# Mutations in a minibinder against a minor tail protein

The target was a minor tail protein, possibly represented here by a single domain. Its binding site combined a helical face with adjoining strands and loops, and was rich in acidic side chains.

Target sequence: MEFQDFLDKLYQVFSQTTGAEDRFWVVEDNSAEGVGVWDLVAVDQEDRREYLGRFSNEADADFVASIHGAITDMVRRSMEAIDDAARLELERDNLMGRVFDLELEIQGLKSELDRYEGAE

Starting minibinder, 69 residues: SMTEEIRALDEPRTDVAVQLAKKRLAKSSPDGSLAERVGVSRSQLELLRFQLESIGNEDAVAFVDELLA

Modelled complex:
Amino acid sequence: MEFQDFLDKLYQVFSQTTGAEDRFWVVEDNSAEGVGVWDLVAVDQEDRREYLGRFSNEADADFVASIHGAITDMVRRSMEAIDDAARLELERDNLMGRVFDLELEIQGLKSELDRYEGAE
Amino acid sequence: SMTEEIRALDEPRTDVAVQLAKKRLAKSSPDGSLAERVGVSRSQLELLRFQLESIGNEDAVAFVDELLA
Repeated sequence: MEFQDFLDKLYQVFSQTTGAEDRFWVVEDNSAEGVGVWDLVAVDQEDRREYLGRFSNEADADFVASIHGAITDMVRRSMEAIDDAARLELERDNLMGRVFDLELEIQGLKSELDRYEGAE
Repeated sequence: SMTEEIRALDEPRTDVAVQLAKKRLAKSSPDGSLAERVGVSRSQLELLRFQLESIGNEDAVAFVDELLA
């Protein structure tokens, strides 16, 4: 599996989540309902809420909310890095070809110079 | 292309987060820190800042920096 296929799959999984286009996932402390009650909710810009789930560990809830919020940036930057690497590789290959051509020209000129000096 | 699809999603999504934060500040009691009034973890705010910076939204970066201060 190419890394780009992996990133595309990751984006597709993300895109099916609640509010992928228009909501931000946040963690709400609802410890008044019991010890270790951390609710994950998807909220829009009008603070309209959609309940997603409940965690007993704040760090687990925060991790899920954080990754959901950051996933598109991570995928985009990864794809840009792949594109940049491909561009640089092509540029490197072109430069290597120019170096090879120049080396051939130098050897040709050296051979011609040797023939001229040797014939004398 | 997938990069164009993702970029088209990044701007609206980060805007949702910024507008939510602003709405919560406008509605909240001034008794807490800005971050407490917004109700978004420091980790999420730091990640949001990276996202806003990467798409070049400098005004929103400055706003999030105020929340993180």

The binder's first helix ran from target Tyr11 and Thr72, past Phe24, to Glu28 and Asp47. Its third helix lay along the target's helical face from Ala65 to Arg77. Each variant was made from the current lead, the best design up to that point, and compared with it. All structures and outcomes were computed, and none was confirmed by experiment.

## Gln44 to Arg and Leu47 to Ala

This pair was computed to be unfavorable. Binder Arg44 kept the glutamine's hydrogen bonds to the backbone of target Trp25 and Ala65, and Ala47 still touched target Ser66. Such similar local contacts did not explain the decline.

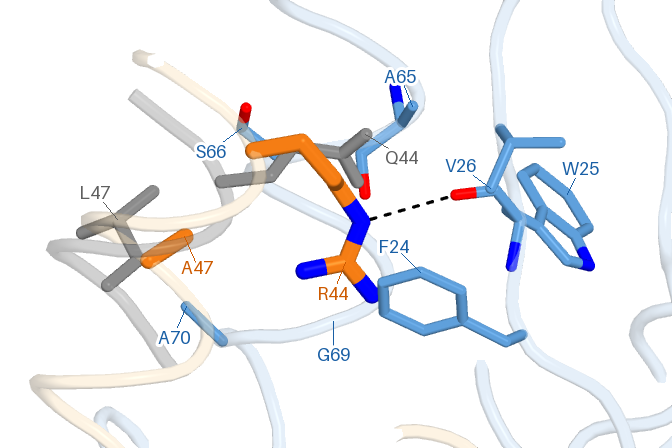
Gln44 to Arg and Leu47 to Ala near target Phe24, Trp25 and Ser66, with old side chains gray, new ones orange and target residues blue. Throughout, dashed lines are the polar contacts of just the one model drawn; the text goes by what most predictions agree on, which may be fewer bonds.

## Pro12 to Thr and Arg13 to Gln

Computed binding went up, and both mutations entered the lead. Binder Gln13 retained a hydrogen bond to the backbone of target Ala20, giving up the arginine's contacts with Phe14 and His68. Thr12 only grazed target Glu21. Removing a proline, which lacks a backbone amide hydrogen, may have steadied the first helix, although neither mutation was tested alone.

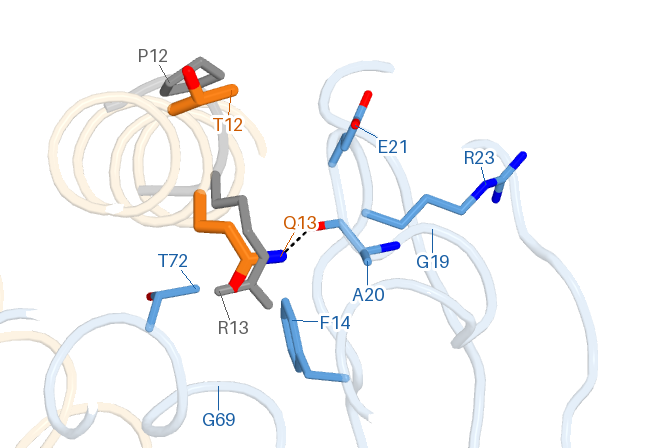
Pro12 to Thr and Arg13 to Gln near target Phe14, Ala20 and Glu21.

## Leu9 to Thr and Asp15 to Arg

Computed binding was essentially unchanged, so the lead stood. Binder Thr9 exchanged the leucine's packing against target Tyr11, Glu21 and Thr72 for a hydrogen bond to Tyr11, while Arg15 hydrogen-bonded to target Gln45. The polar gains may have offset the lost packing.

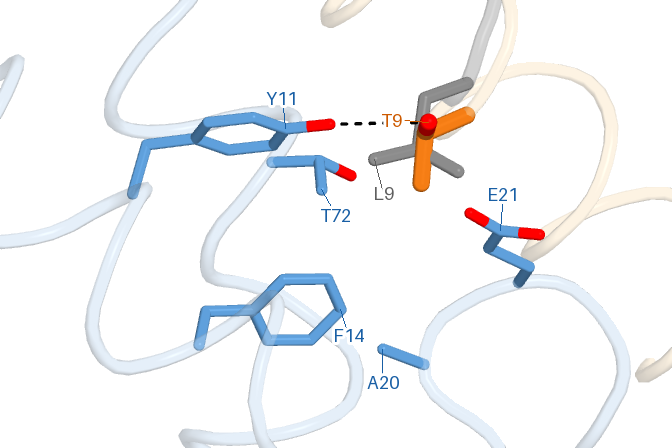
Leu9 to Thr beside target Tyr11, Glu21 and Thr72.

## Arg24 to Lys and Gln51 to Ile

The variant was far less likely to bind, by the model, and could not be placed reliably on the target. In the lead, binder Arg24 formed salt bridges with target Glu28 and Asp47, and Gln51 hydrogen-bonded to the backbone of target Gly69. Lysine keeps the charge but lacks arginine's broad guanidinium group, and isoleucine has no polar group. Either could have been responsible.

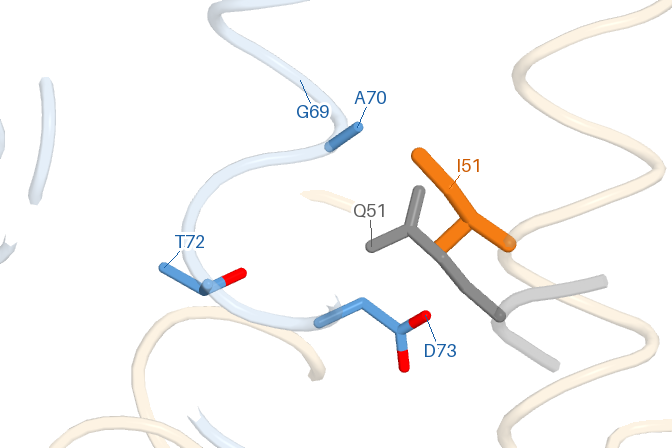
Gln51 to Ile near target Gly69 and Asp73.

## Val40 to Ala and Phe50 to Ala

These truncations underperformed in silico, and the binder adopted a different pose. Binder Val40, in a loop, had rested against target Phe24, and the backbone of Phe50 had hydrogen-bonded to target Arg77. Neither alanine held a stable contact, suggesting that one or both larger side chains helped seat the binder.

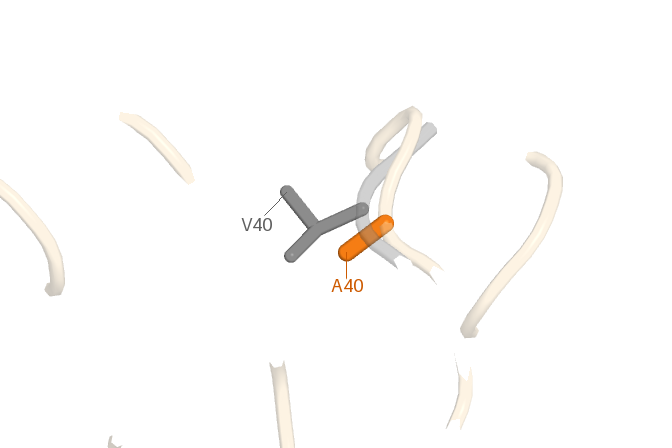
Val40 to Ala, with the earlier binder superposed on the new pose and no target residue near enough to draw.

## Asp10 to Glu and Leu20 to Glu

Computed binding fell sharply. Binder Glu10 preserved the salt bridge with target Arg76 but lost the hydrogen bond to Thr72. Leu20 had nestled against target Phe24, Val43 and Asp47, whereas Glu20 brought a negative charge close to Asp47. Its new salt bridge with target Arg49 apparently could not compensate.

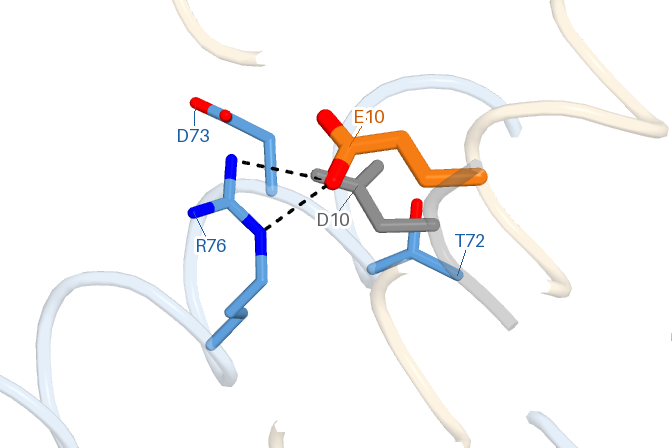
Asp10 to Glu among target Thr72, Asp73 and Arg76.

## Leu9 to Val, Asp10 to Pro, Gln19 to Ala and Leu20 to Val

Together these were computed to be unfavorable. Binder Pro10 lost the aspartate's interactions with target Thr72, Asp73 and Arg76, and may have strained the helix. The shorter Val9 and Val20 no longer reached target Glu21 and Phe24, respectively, while Ala19 still touched target Gln45.

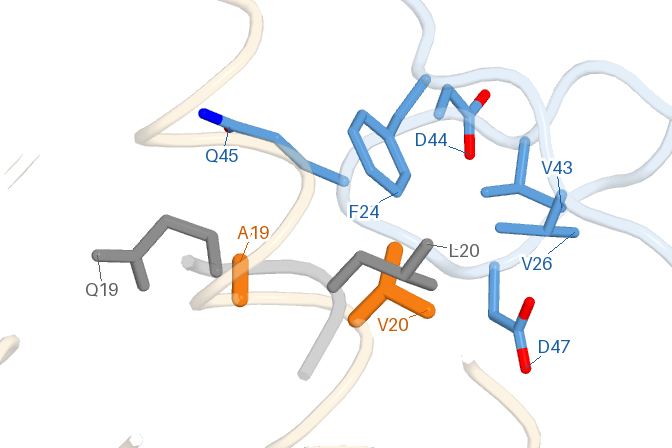
Leu20 to Val and Gln19 to Ala near target Phe24, Val43 and Gln45.

## Thr3 to Phe, Arg24 to Ile, Gln44 to Leu and Gln51 to Ile

This variant underperformed severely in silico, leaving no dependable binding geometry. In the lead, binder Thr3 hydrogen-bonded to target Asp83, Arg24 paired with target carboxylates, and both glutamines bonded to the target backbone. Hydrophobic side chains could reproduce none of this, although the individual costs were inseparable.

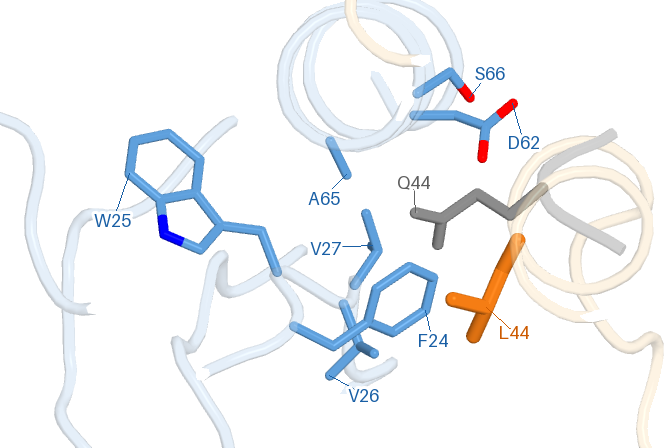
Gln44 to Leu near target Phe24, Trp25 and Ala65, with the variant superposed on the earlier pose.

## Asp10 to Glu, Gln13 to Arg, Val16 to Ala and Gln51 to Met

By the model, binding became much less likely, and the binder's placement was uncertain. Alanine shortened binder Val16, which had lain against target Asp22 and Arg23, while the other mutations altered hydrogen-bonding partners of target Thr72, Ala20 and Gly69. Arg13 had been compatible with the starting pose, so it was probably not the sole cause.

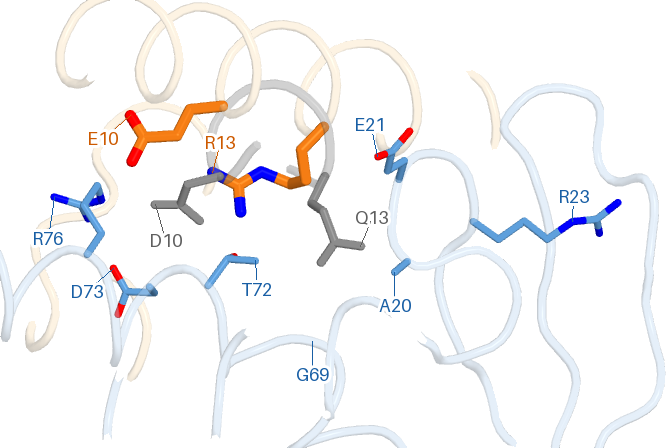
Gln13 to Arg and Asp10 to Glu near target Ala20, Thr72 and Arg76, with the variant superposed on the earlier pose.

## Ile6 to Lys, Leu9 to Ile, Asp10 to Leu and Arg24 to Tyr

The combination was computed to be strongly unfavorable. Binder Lys6 placed a charge among largely hydrophobic neighbors, including target Tyr11, Val75 and Met79, and Ile9 lost touch with target Tyr11. Leu10 retained only packing with target Asp73. Tyr24 exchanged the arginine's salt bridges for a hydrogen bond to target Arg49. Polar anchoring thus probably suffered at both ends of the helix.

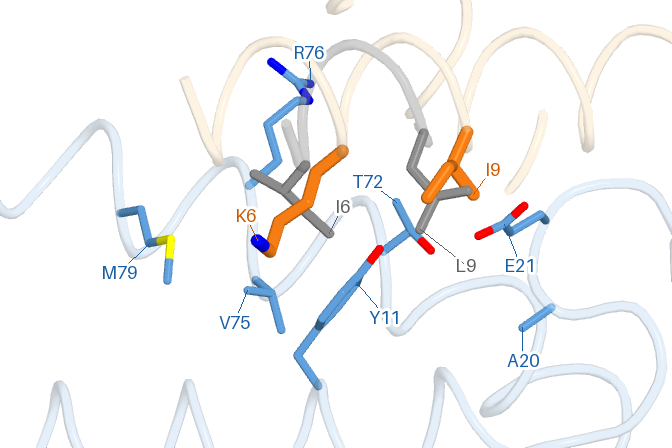
Ile6 to Lys and Leu9 to Ile near target Tyr11, Val75 and Met79.

## Leu9 to Ile and Gln44 to Arg

Computed binding went down. Binder Ile9 lost the leucine's contact with target Thr72, and binder Arg7 lost its salt bridge with target Glu80. Arg44 again reproduced the glutamine's contacts, so these gave no reason for its recurring association with a decline.

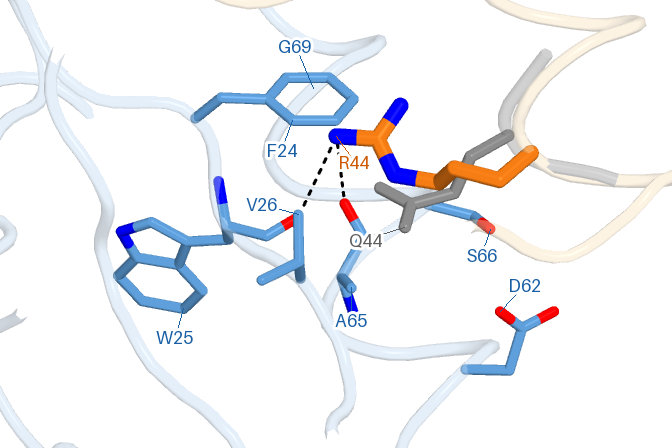
Gln44 to Arg near target Phe24, Trp25 and Ala65.

## Thr3 to Val, Leu9 to Thr, Asp10 to Gln and Gln51 to Ser

This variant outperformed the current lead in silico and replaced it. Binder Gln10 hydrogen-bonded to target Asp73 and Arg76. A neutral amide can donate to one and accept from the other, plausibly relieving the aspartate's repulsion from Asp73. Val3 packed against target Met79 and Glu80, and Thr9 bonded to target Tyr11. Ser51 stayed beside target Asp73 without bonding to Gly69, so that bond was evidently dispensable. No single mutation could be credited.

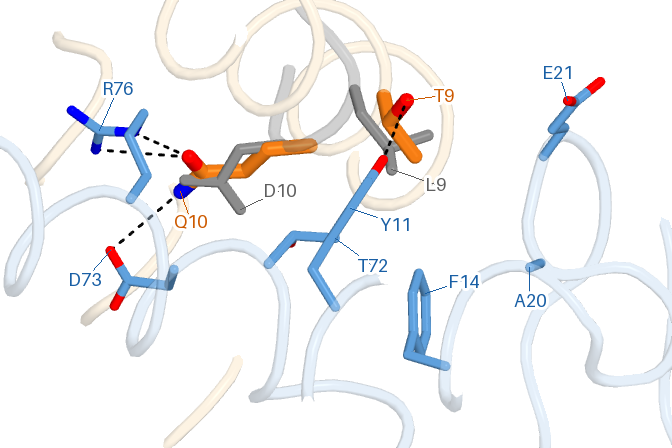
Asp10 to Gln and Leu9 to Thr near target Tyr11, Asp73 and Arg76.

## Thr12 to Lys and Leu52 to Ala

The pair was computed to be favorable and was carried forward. Binder Lys12 formed a salt bridge with target Glu21, which the short threonine had scarcely reached. Position 52, in the third helix, made no lasting target contact before or after. The charge pair was the likelier explanation, though an indirect effect of Ala52 remained possible.

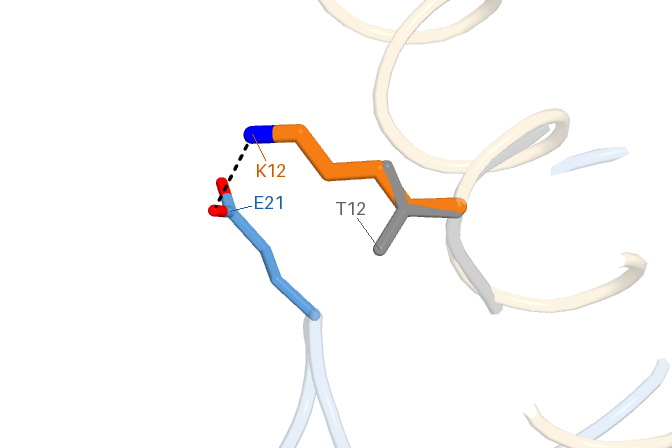
Thr12 to Lys beside target Glu21.

## Ile55 to Leu and Asn57 to Asp

The variant performed about as well as the current lead in silico and was not retained. Binder Leu55, like the isoleucine, only brushed target Arg76, and loop position 57 stayed clear of the target. Both appeared too peripheral for these mutations to matter.

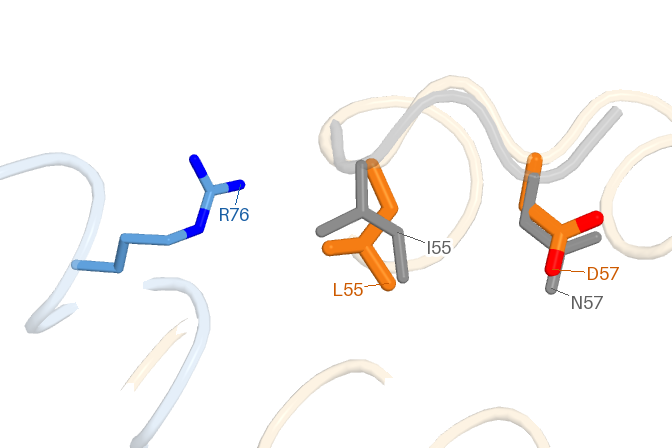
Ile55 to Leu and Asn57 to Asp, with target Arg76.

## Val3 to Trp and Gln10 to Asn

These mutations made binding less likely, by the model. Binder Asn10, one methylene shorter than glutamine, kept the hydrogen bond to target Arg76 but lost that to Asp73. The bulky Trp3 lay against target Met79 and Asp83, leaving Glu80. The salt bridge from binder Lys12 also disappeared, so the cost may have been shared.

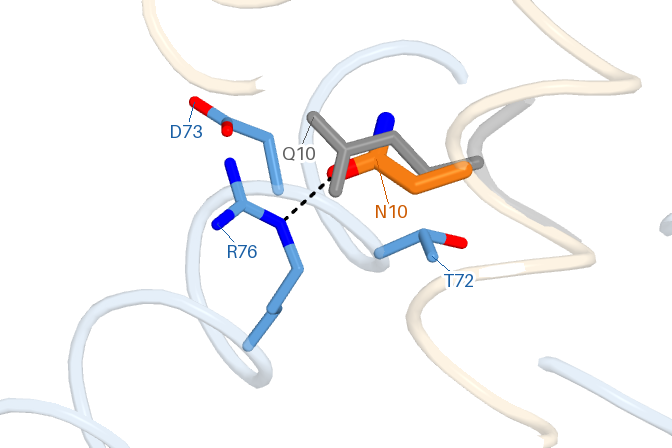
Gln10 to Asn among target Thr72, Asp73 and Arg76.

## Ile6 to Val and Leu20 to Tyr

Computed binding declined. Binder Val6 touched target Val75 but no longer Met79, while Tyr20 gained target Val26 and left Asp47. Binder Arg24 and Lys12 lost their salt bridges with target Asp47 and Glu21, respectively. The larger ring may have disturbed the helix's seating.

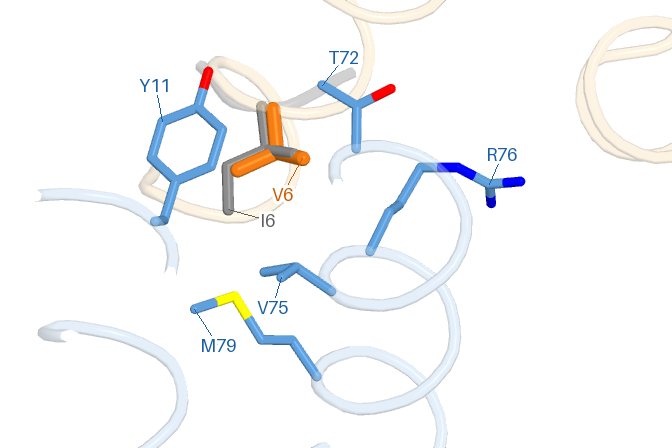
Ile6 to Val near target Tyr11, Val75 and Met79.

## Glu5 to Tyr and Ile55 to Leu

The pair was computed to be roughly neutral, and the lead was kept. Binder Tyr5 packed against target Tyr11 and hydrogen-bonded to Glu21, where the glutamate had hardly engaged. Binder Met2 lost contact with target Asp8, and Leu55 remained marginal. Added contacts did not guarantee a predicted gain.

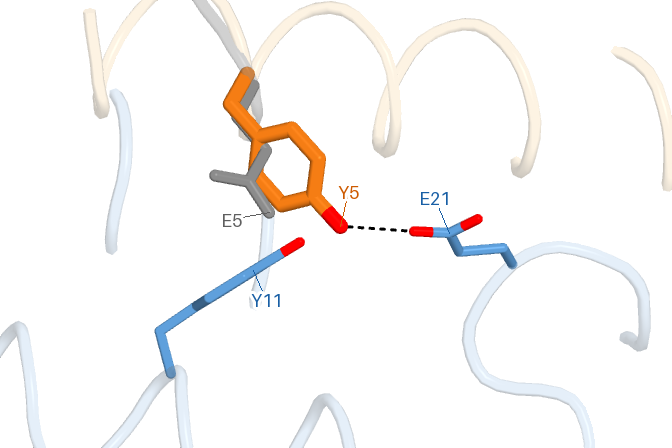
Glu5 to Tyr beside target Tyr11 and Glu21.

## Thr9 to Ala and Ala17 to Leu

This variant underperformed in silico. Lacking a hydroxyl, binder Ala9 lost the hydrogen bond to target Tyr11. Leu17 contacted target Phe24 as the alanine had, but binder Leu20 lost that ring, possibly through crowding. The Lys12 salt bridge with target Glu21 also broke.

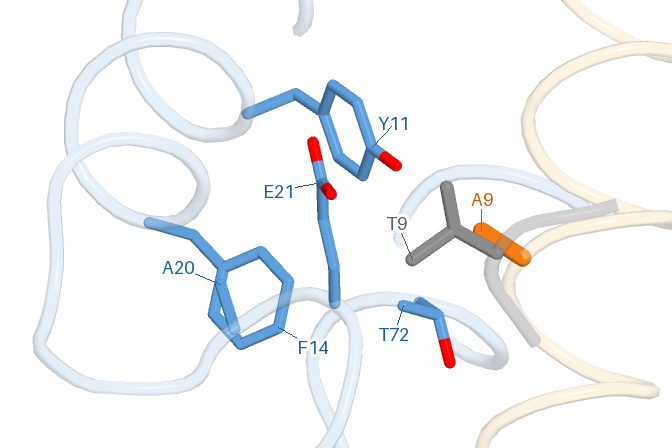
Thr9 to Ala near target Tyr11 and Thr72.

## The final design

The best design was the lead formed by Thr12 to Lys and Leu52 to Ala. It also carried Val3, Thr9, Gln10, Gln13 and Ser51. By the model, it was far more likely to bind than the starting design, and its interface was predicted with confidence.

Final sequence: SMVEEIRATQEKQTDVAVQLAKKRLAKSSPDGSLAERVGVSRSQLELLRFSAESIGNEDAVAFVDELLA

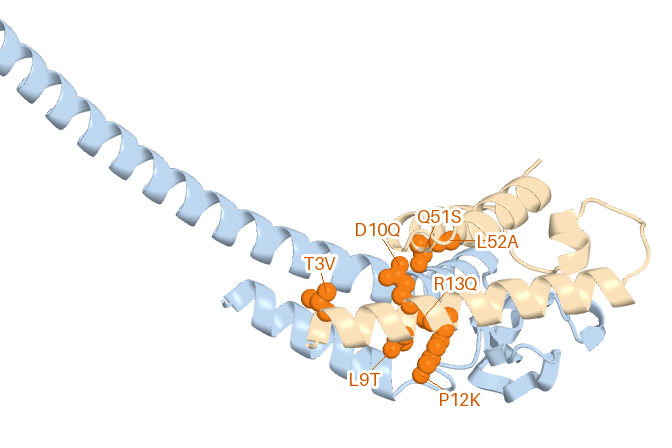
The final complex, with the target pale blue, the binder pale orange and side chains differing from the start as orange spheres.

## What the target wants from a binder

The predictions favored a first helix matched to alternating hydrophobic and polar patches, although every inference rested on combined mutations. Binder Met2, Val3 and Ile6 covered the target surface around Tyr11 and Met79, while a small Ala17, Leu20 and loop residue Val40 surrounded target Phe24.

At the polar patches, the preferred binder residues were Thr9 for target Tyr11, Gln13 near target Thr72, and Gln10, neutral and long enough to link target Asp73 and Arg76. Positive charges suited the acidic loops and strands, with binder Lys12 facing target Glu21 and Arg24 bridging target Glu28 and Asp47. In the third helix, Gln44 bonded to the target backbone, and a small polar Ser51 sat beside target Asp73.

The predictions disfavored variants that replaced binder Arg24, Leu20 or Gln44, enlarged Ala17, put glutamate at position 10, or placed a large hydrophobic residue at position 51. Peripheral mutations at binder positions 5, 55 and 57 offered no computed benefit.